Scientist: The target is a gamma-butyrobetaine hydroxylase-like N-terminal domain-containing protein from Lipacirellulaceae.

Target sequence: MSIISAPRDVQALRGESVLRIVWPDREDRLAFRFARGECQCAQCVNEWTGARILDPETVPLDITIEQMELVGAYAVRIHWSDGHQSGLYTWERLRKLGEQSTSSGSAS

Starting minibinder: PSEIDLLIDELVEKRGITGVPEDESENEIVFKQYPKEEAKRRMREVFRRNGIRTYEDAREFLKRQYSIQ

All structures and binding effects we discuss are computed predictions, not measurements.

Tell me whether E26D+R64T leaves the binder binding better or worse.

Colleague: Neither; predicted binding is about equal, so the starting design remains the incumbent. Binder loop position 26 still hydrogen-bonds to target Arg14, and helix position 64 to target Gln67. Both use their backbone, which may explain the tolerance.

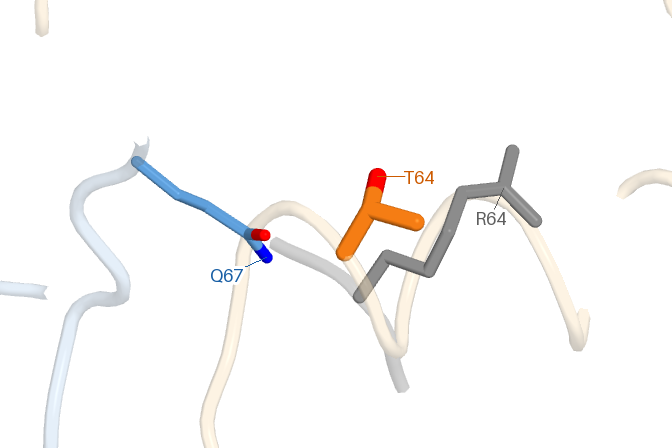
R64T beside target Gln67, with the old side chain gray, the new one orange and target residues blue. Dashes in these pictures mark polar contacts in a single prediction; only those that persist from model to model count as bonds in the text.

Scientist: Does the I17V+N27D variant represent an improvement?

Colleague: No; modelled binding is about the same. In the binder's loops, the smaller Val17 still touches target Gly72, and Asp27 keeps the backbone pairing with target Arg14. The incumbent stays.

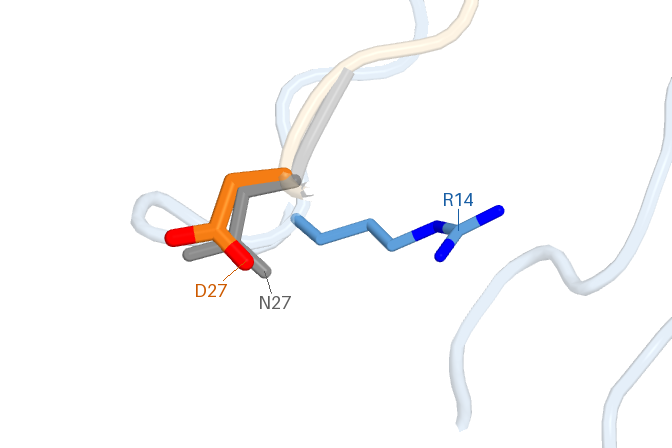
N27D beside target Arg14.

Scientist: Say we introduce V30T+F31W. Gain, loss, or no real change?

Colleague: A predicted gain, and both replacements carry forward. They sit in the binder's second strand, which pairs with a target strand. Thr30 keeps valine's contact with target Gln11 and adds a hydrogen bond. Trp31, like phenylalanine, pairs with target Val10 and lies against target Met68 and Leu70, but its ring NH can also bond to the Met68 backbone. Adding hydrogen bonds without sacrificing packing probably helps, though neither replacement earns separate credit.

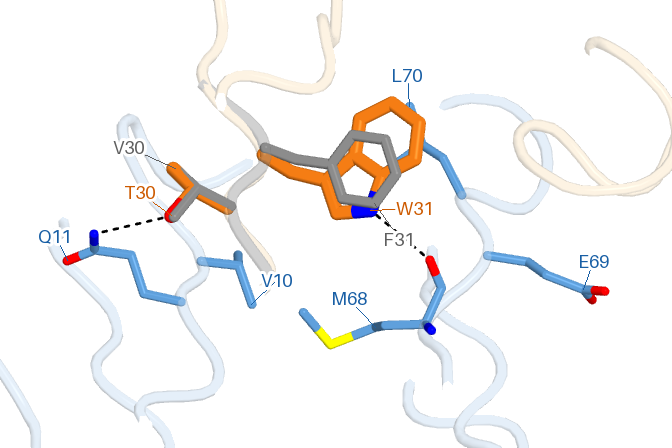
V30T+F31W with target Val10, Gln11, Met68 and Leu70.

Scientist: Does K32R+Q33N improve complementarity?

Colleague: No, predicted binding worsens. On that same binder strand, Arg32 adds a salt bridge to target Asp9. The shorter Asn33 bonds to the backbone of target Pro7 but loses glutamine's packing against target Ala6 and Arg8. That loss may outweigh the new polar contacts.

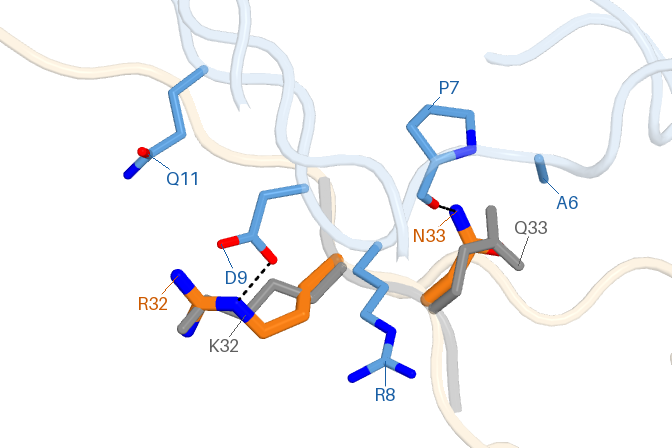
K32R+Q33N with target Ala6, Pro7, Arg8 and Asp9.

Scientist: Is I17Y better or worse than the incumbent?

Colleague: Worse, by prediction. Isoleucine touches only target Gly72, while tyrosine also reaches target Leu70 and Val71 and bonds to the Gly72 backbone. Binder Ser67 gains contacts with target Leu70 and Val71 but stops resting against target Glu69. These contacts don't readily explain the decline.

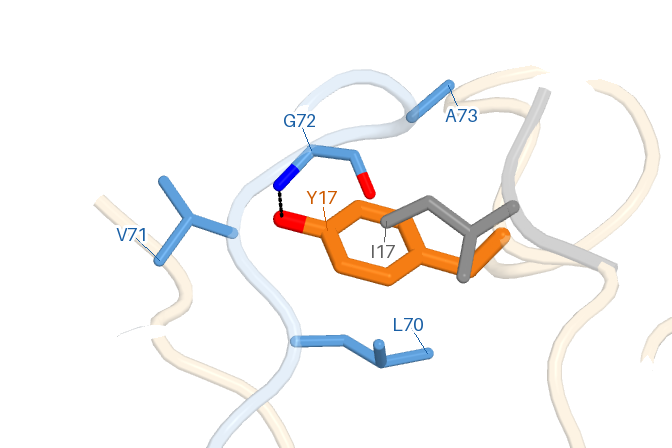
I17Y with target Leu70, Val71, Gly72 and Ala73.

Scientist: Is the E26Q+N27H variant an improvement?

Colleague: No; computed binding is about level, and the incumbent stays. Binder His27 preserves the backbone pairing with target Arg14. Binder Gln26 largely lets go of that arginine, but the backbone of neighboring Ser25 bonds to it, perhaps compensating.

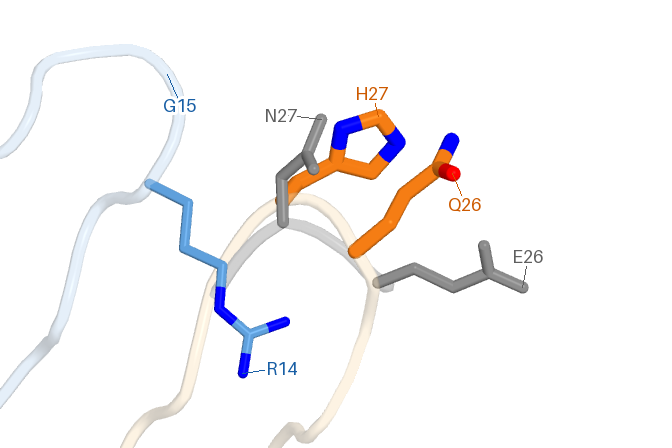
E26Q+N27H with target Arg14 and Gly15.

Scientist: Suppose we make N27F+S67Q. Gain, loss, or neither?

Colleague: A large predicted loss. Binder Phe27 keeps the backbone pairing with target Arg14, and glutamine at binder loop position 67 retains serine's contacts with target Glu69 and Arg77, adding packing against the latter. Nothing there accounts for so steep a drop.

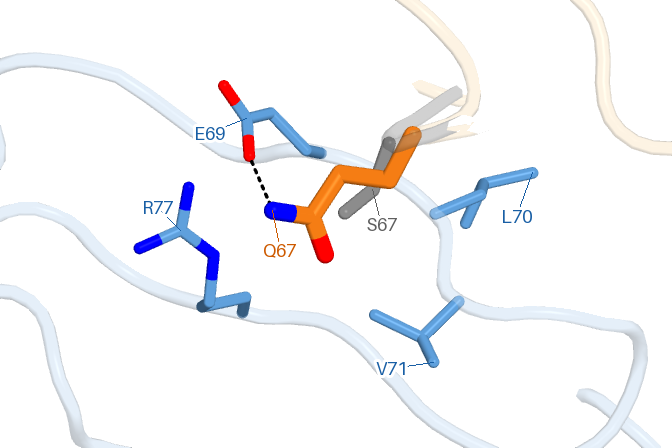
S67Q with target Glu69, Leu70, Val71 and Arg77.

Scientist: Does Q33F improve the fit?

Colleague: Yes, predicted binding improves, and this variant becomes the incumbent. Binder Phe33 keeps glutamine's backbone pairing with target Arg8 and its packing against target Ala6 and Arg8. It also reaches target Pro7, Leu70 and Trp91. That largely nonpolar patch probably suits an aromatic ring better than a polar amide.

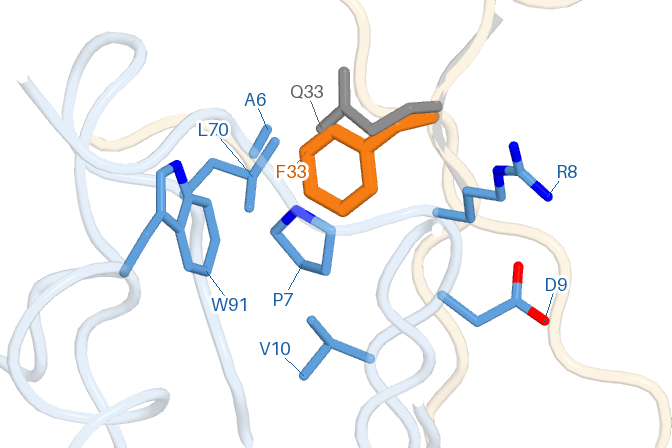
Q33F with target Ala6, Pro7, Arg8, Leu70 and Trp91.

Scientist: Tell me whether T30S+W31F makes binding better or worse.

Colleague: Worse, in the model. Binder Ser30 touches target Gln11 without threonine's hydrogen bond, and binder Phe31 has no ring donor for the target Met68 backbone. Nearby contacts shift too, including a new salt bridge from binder Glu24 to target Arg14, apparently without making up the difference.

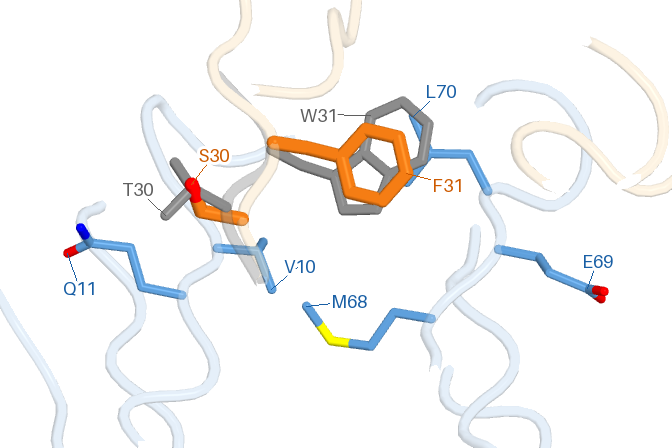
T30S+W31F with target Val10, Gln11, Met68 and Leu70.

Scientist: Does N27D+S67G improve on the incumbent?

Colleague: No, a predicted regression. Binder Ser67 hydrogen-bonds to target Glu69 and Arg77 and touches target Val71, whereas glycine hardly meets the surface. Binder Asp27 keeps its backbone pairing with target Arg14 but loses packing there. Since N27D is tolerated alongside I17V, glycine is the likelier cause, though it isn't isolated.

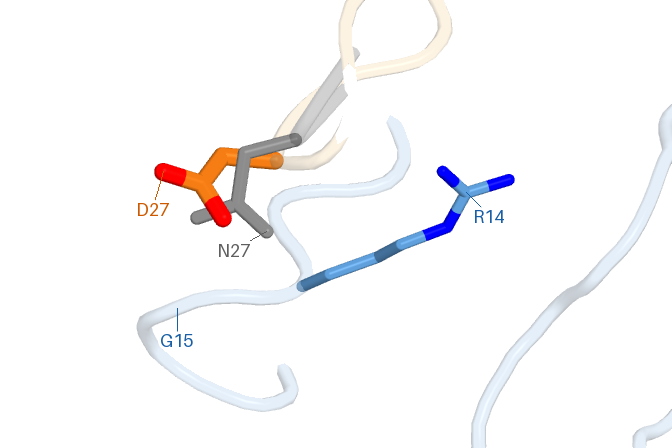
N27D with target Arg14 and Gly15.

Scientist: Say we build in I17L+E28V. Gain, loss, or no real change?

Colleague: A computed loss. Binder Leu17 touches target Ala73 as well as Gly72, and binder Val28 settles against target Leu13, which glutamate only grazes. Binder Ile29 trades packing against target Gln67 for Ala12. The contacts offer no clear cause.

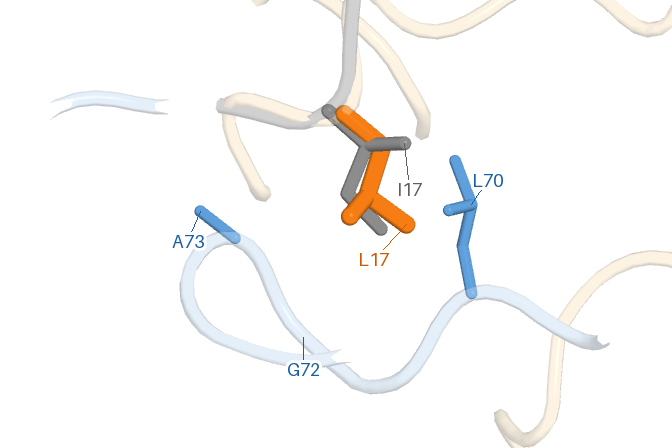
I17L with target Leu70, Gly72 and Ala73.

Scientist: Does I29Y+F33L make the surfaces more complementary?

Colleague: No, predicted binding worsens greatly. Binder Leu33 keeps the backbone pairing but loses all the ring's packing, suggesting that hydrophobicity alone isn't enough. Along the strand, Tyr29 gains a bond to the target Met68 backbone but gives up isoleucine's contact with target Arg14. Either replacement could contribute.

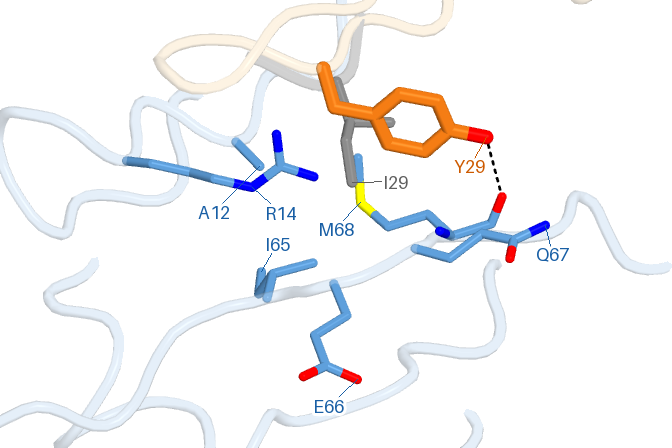
I29Y with target Ala12, Arg14, Gln67 and Met68.

Scientist: Is binding better or worse with E26K+F33D?

Colleague: Far worse, by prediction. Binder Asp33 contacts only target Arg8, abandoning Ala6, Pro7, Leu70 and Trp91; a short, charged side chain probably suits that patch poorly. Binder Lys26 keeps its backbone bond to target Arg14, although their like charges might also cost something.

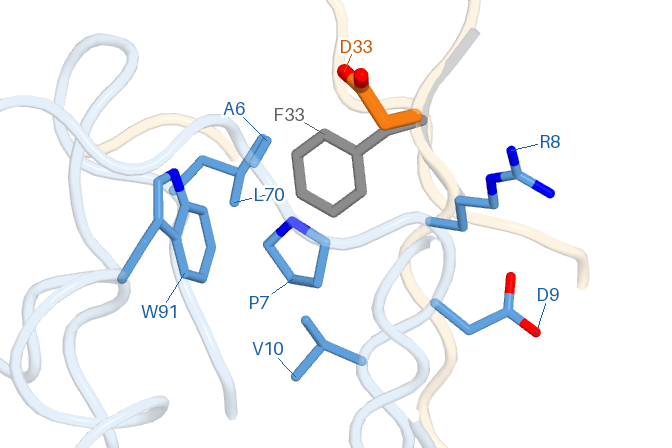
F33D with target Ala6, Pro7, Arg8, Leu70 and Trp91.

Scientist: Does the E28K+W31Y variant represent an improvement?

Colleague: No, a modelled regression. Binder Lys28 gains contact with target Leu13, and binder Tyr31 reproduces tryptophan's contacts, including the bond to the target Met68 backbone. Ring size or the charge reversal may matter, but the contacts don't settle it.

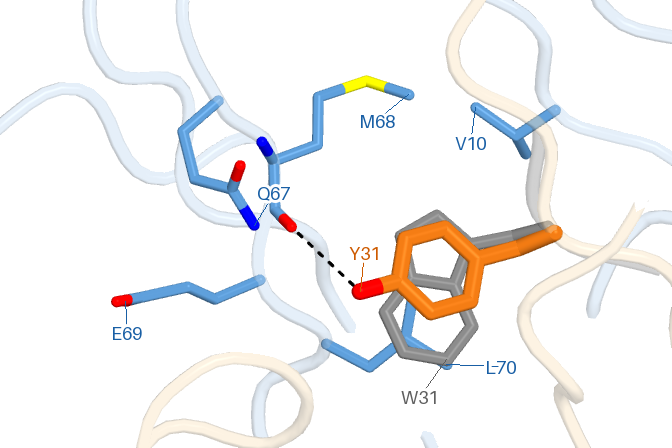
W31Y with target Val10, Met68 and Leu70.

Scientist: Suppose we introduce E28I+F33R. Gain, loss, or neither?

Colleague: A large predicted loss. Binder Ile28 rests against target Leu13. Binder Arg33 bonds to the backbones of target Ala6 and Pro7 but no longer packs against target Pro7, Leu70 or Trp91. Polar bonds again seem a poor substitute for packing here.

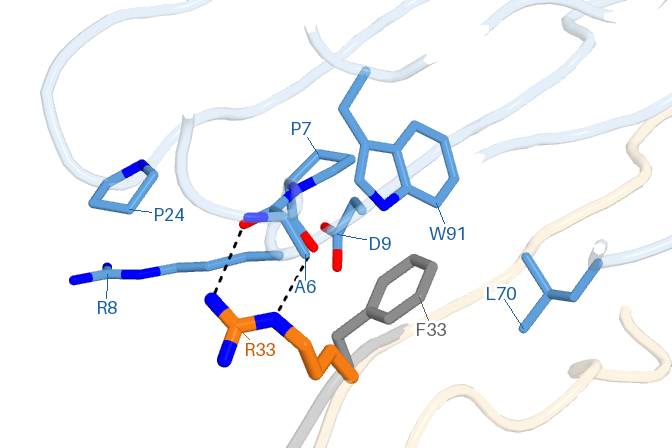
F33R with target Ala6, Pro7, Arg8, Leu70 and Trp91.

Scientist: Does D23E+N27E improve complementarity?

Colleague: Yes, predicted binding improves, and both replacements join the incumbent. Position 23, in the binder's first strand, has no lasting target contact before or after. Binder Glu27 keeps the backbone pairing with target Arg14 but loses packing there, while binder Ser25 gains a backbone bond to that arginine and binder Glu28 meets target Leu13. Loop adjustment or attraction to the arginine could help, though N27D brings no gain in its variants, so the cause is uncertain.

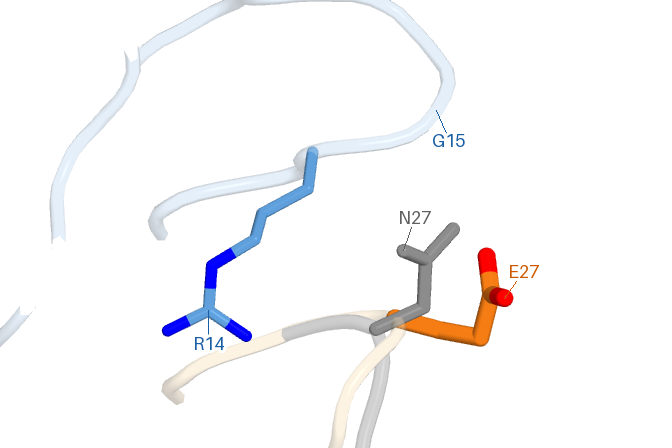
N27E with target Arg14 and Gly15.

Scientist: Tell me whether I17L+Q65M binds better or worse.

Colleague: Far worse, in the prediction. Binder Leu17 still touches target Gly72, and Met65, in the binder's third helix, keeps the backbone pairing with target Leu70. Binder Ser67 loses its bond to that leucine's backbone while gaining packing against target Glu69. Such modest shifts don't explain the size of the drop.

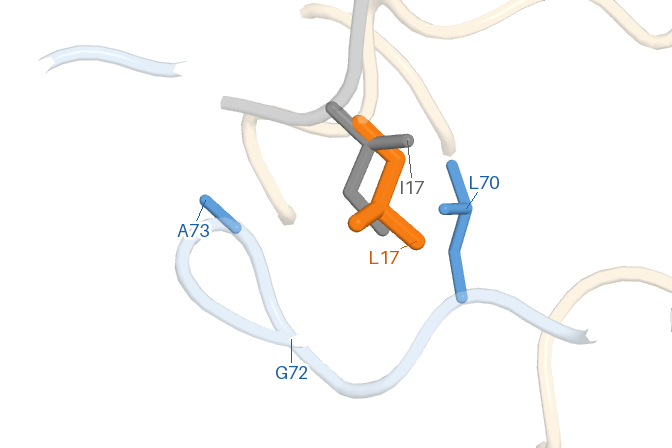
I17L with target Leu70, Gly72 and Ala73.

Scientist: Is E27K+W31L an improvement?

Colleague: No, a predicted regression. Binder Leu31 still lies against target Met68 and Leu70 but cannot supply tryptophan's side-chain hydrogen bond. Binder Lys27 keeps its backbone pairing while placing positive charge near target Arg14. Binder Glu28 also loses its packing against target Leu13, and binder Ser67 its bond to target Leu70. Any of these could contribute.

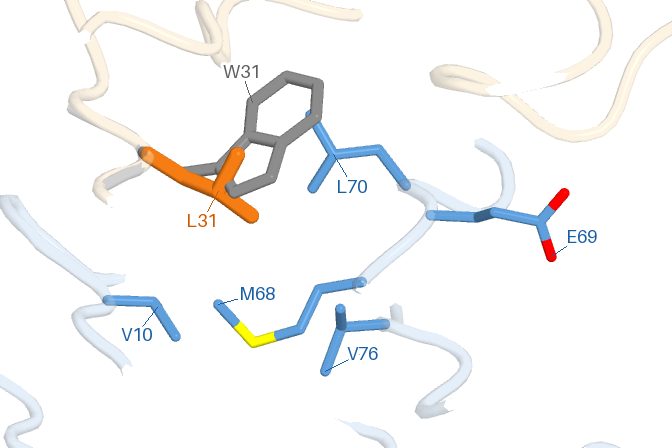
W31L with target Val10, Met68 and Leu70.

Scientist: Which design comes out best overall?

Colleague: The one carrying D23E+N27E+V30T+F31W+Q33F. It is predicted to bind far better than the start, with a confidently modelled interface.

Final sequence: PSEIDLLIDELVEKRGITGVPEEESEEEITWKFYPKEEAKRRMREVFRRNGIRTYEDAREFLKRQYSIQ

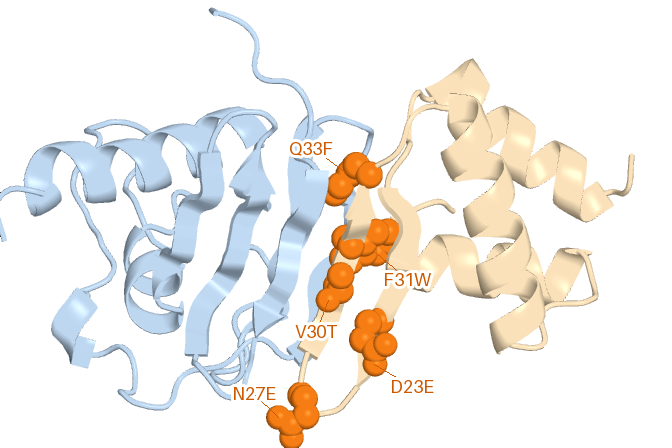
The final complex, with the target pale blue, the binder pale orange and side chains that differ from the start as orange spheres.

Scientist: What does this target want from a binder?

Colleague: The predictions favor a binder backbone paired along target Arg8, Val10, Ala12 and Arg14. The clearest side-chain preference is phenylalanine at binder position 33, reaching target Pro7, Leu70 and Trp91; variants with leucine, aspartate or arginine there fare far worse. Binder Thr30 and Trp31 are favored together, combining packing with hydrogen bonds to target Gln11 and Met68. The best design also keeps nonpolar Ile29 against target Met68 and small, polar Ser67 beside target Glu69, and carries Glu23 with Glu27.

Binder positions 26 and 64 bond through their backbone and appear more forgiving. The predictions discourage tyrosine at binder position 17 and, on evidence from paired replacements only, leucine at 17, smaller side chains at 31, and glycine or glutamine at 67.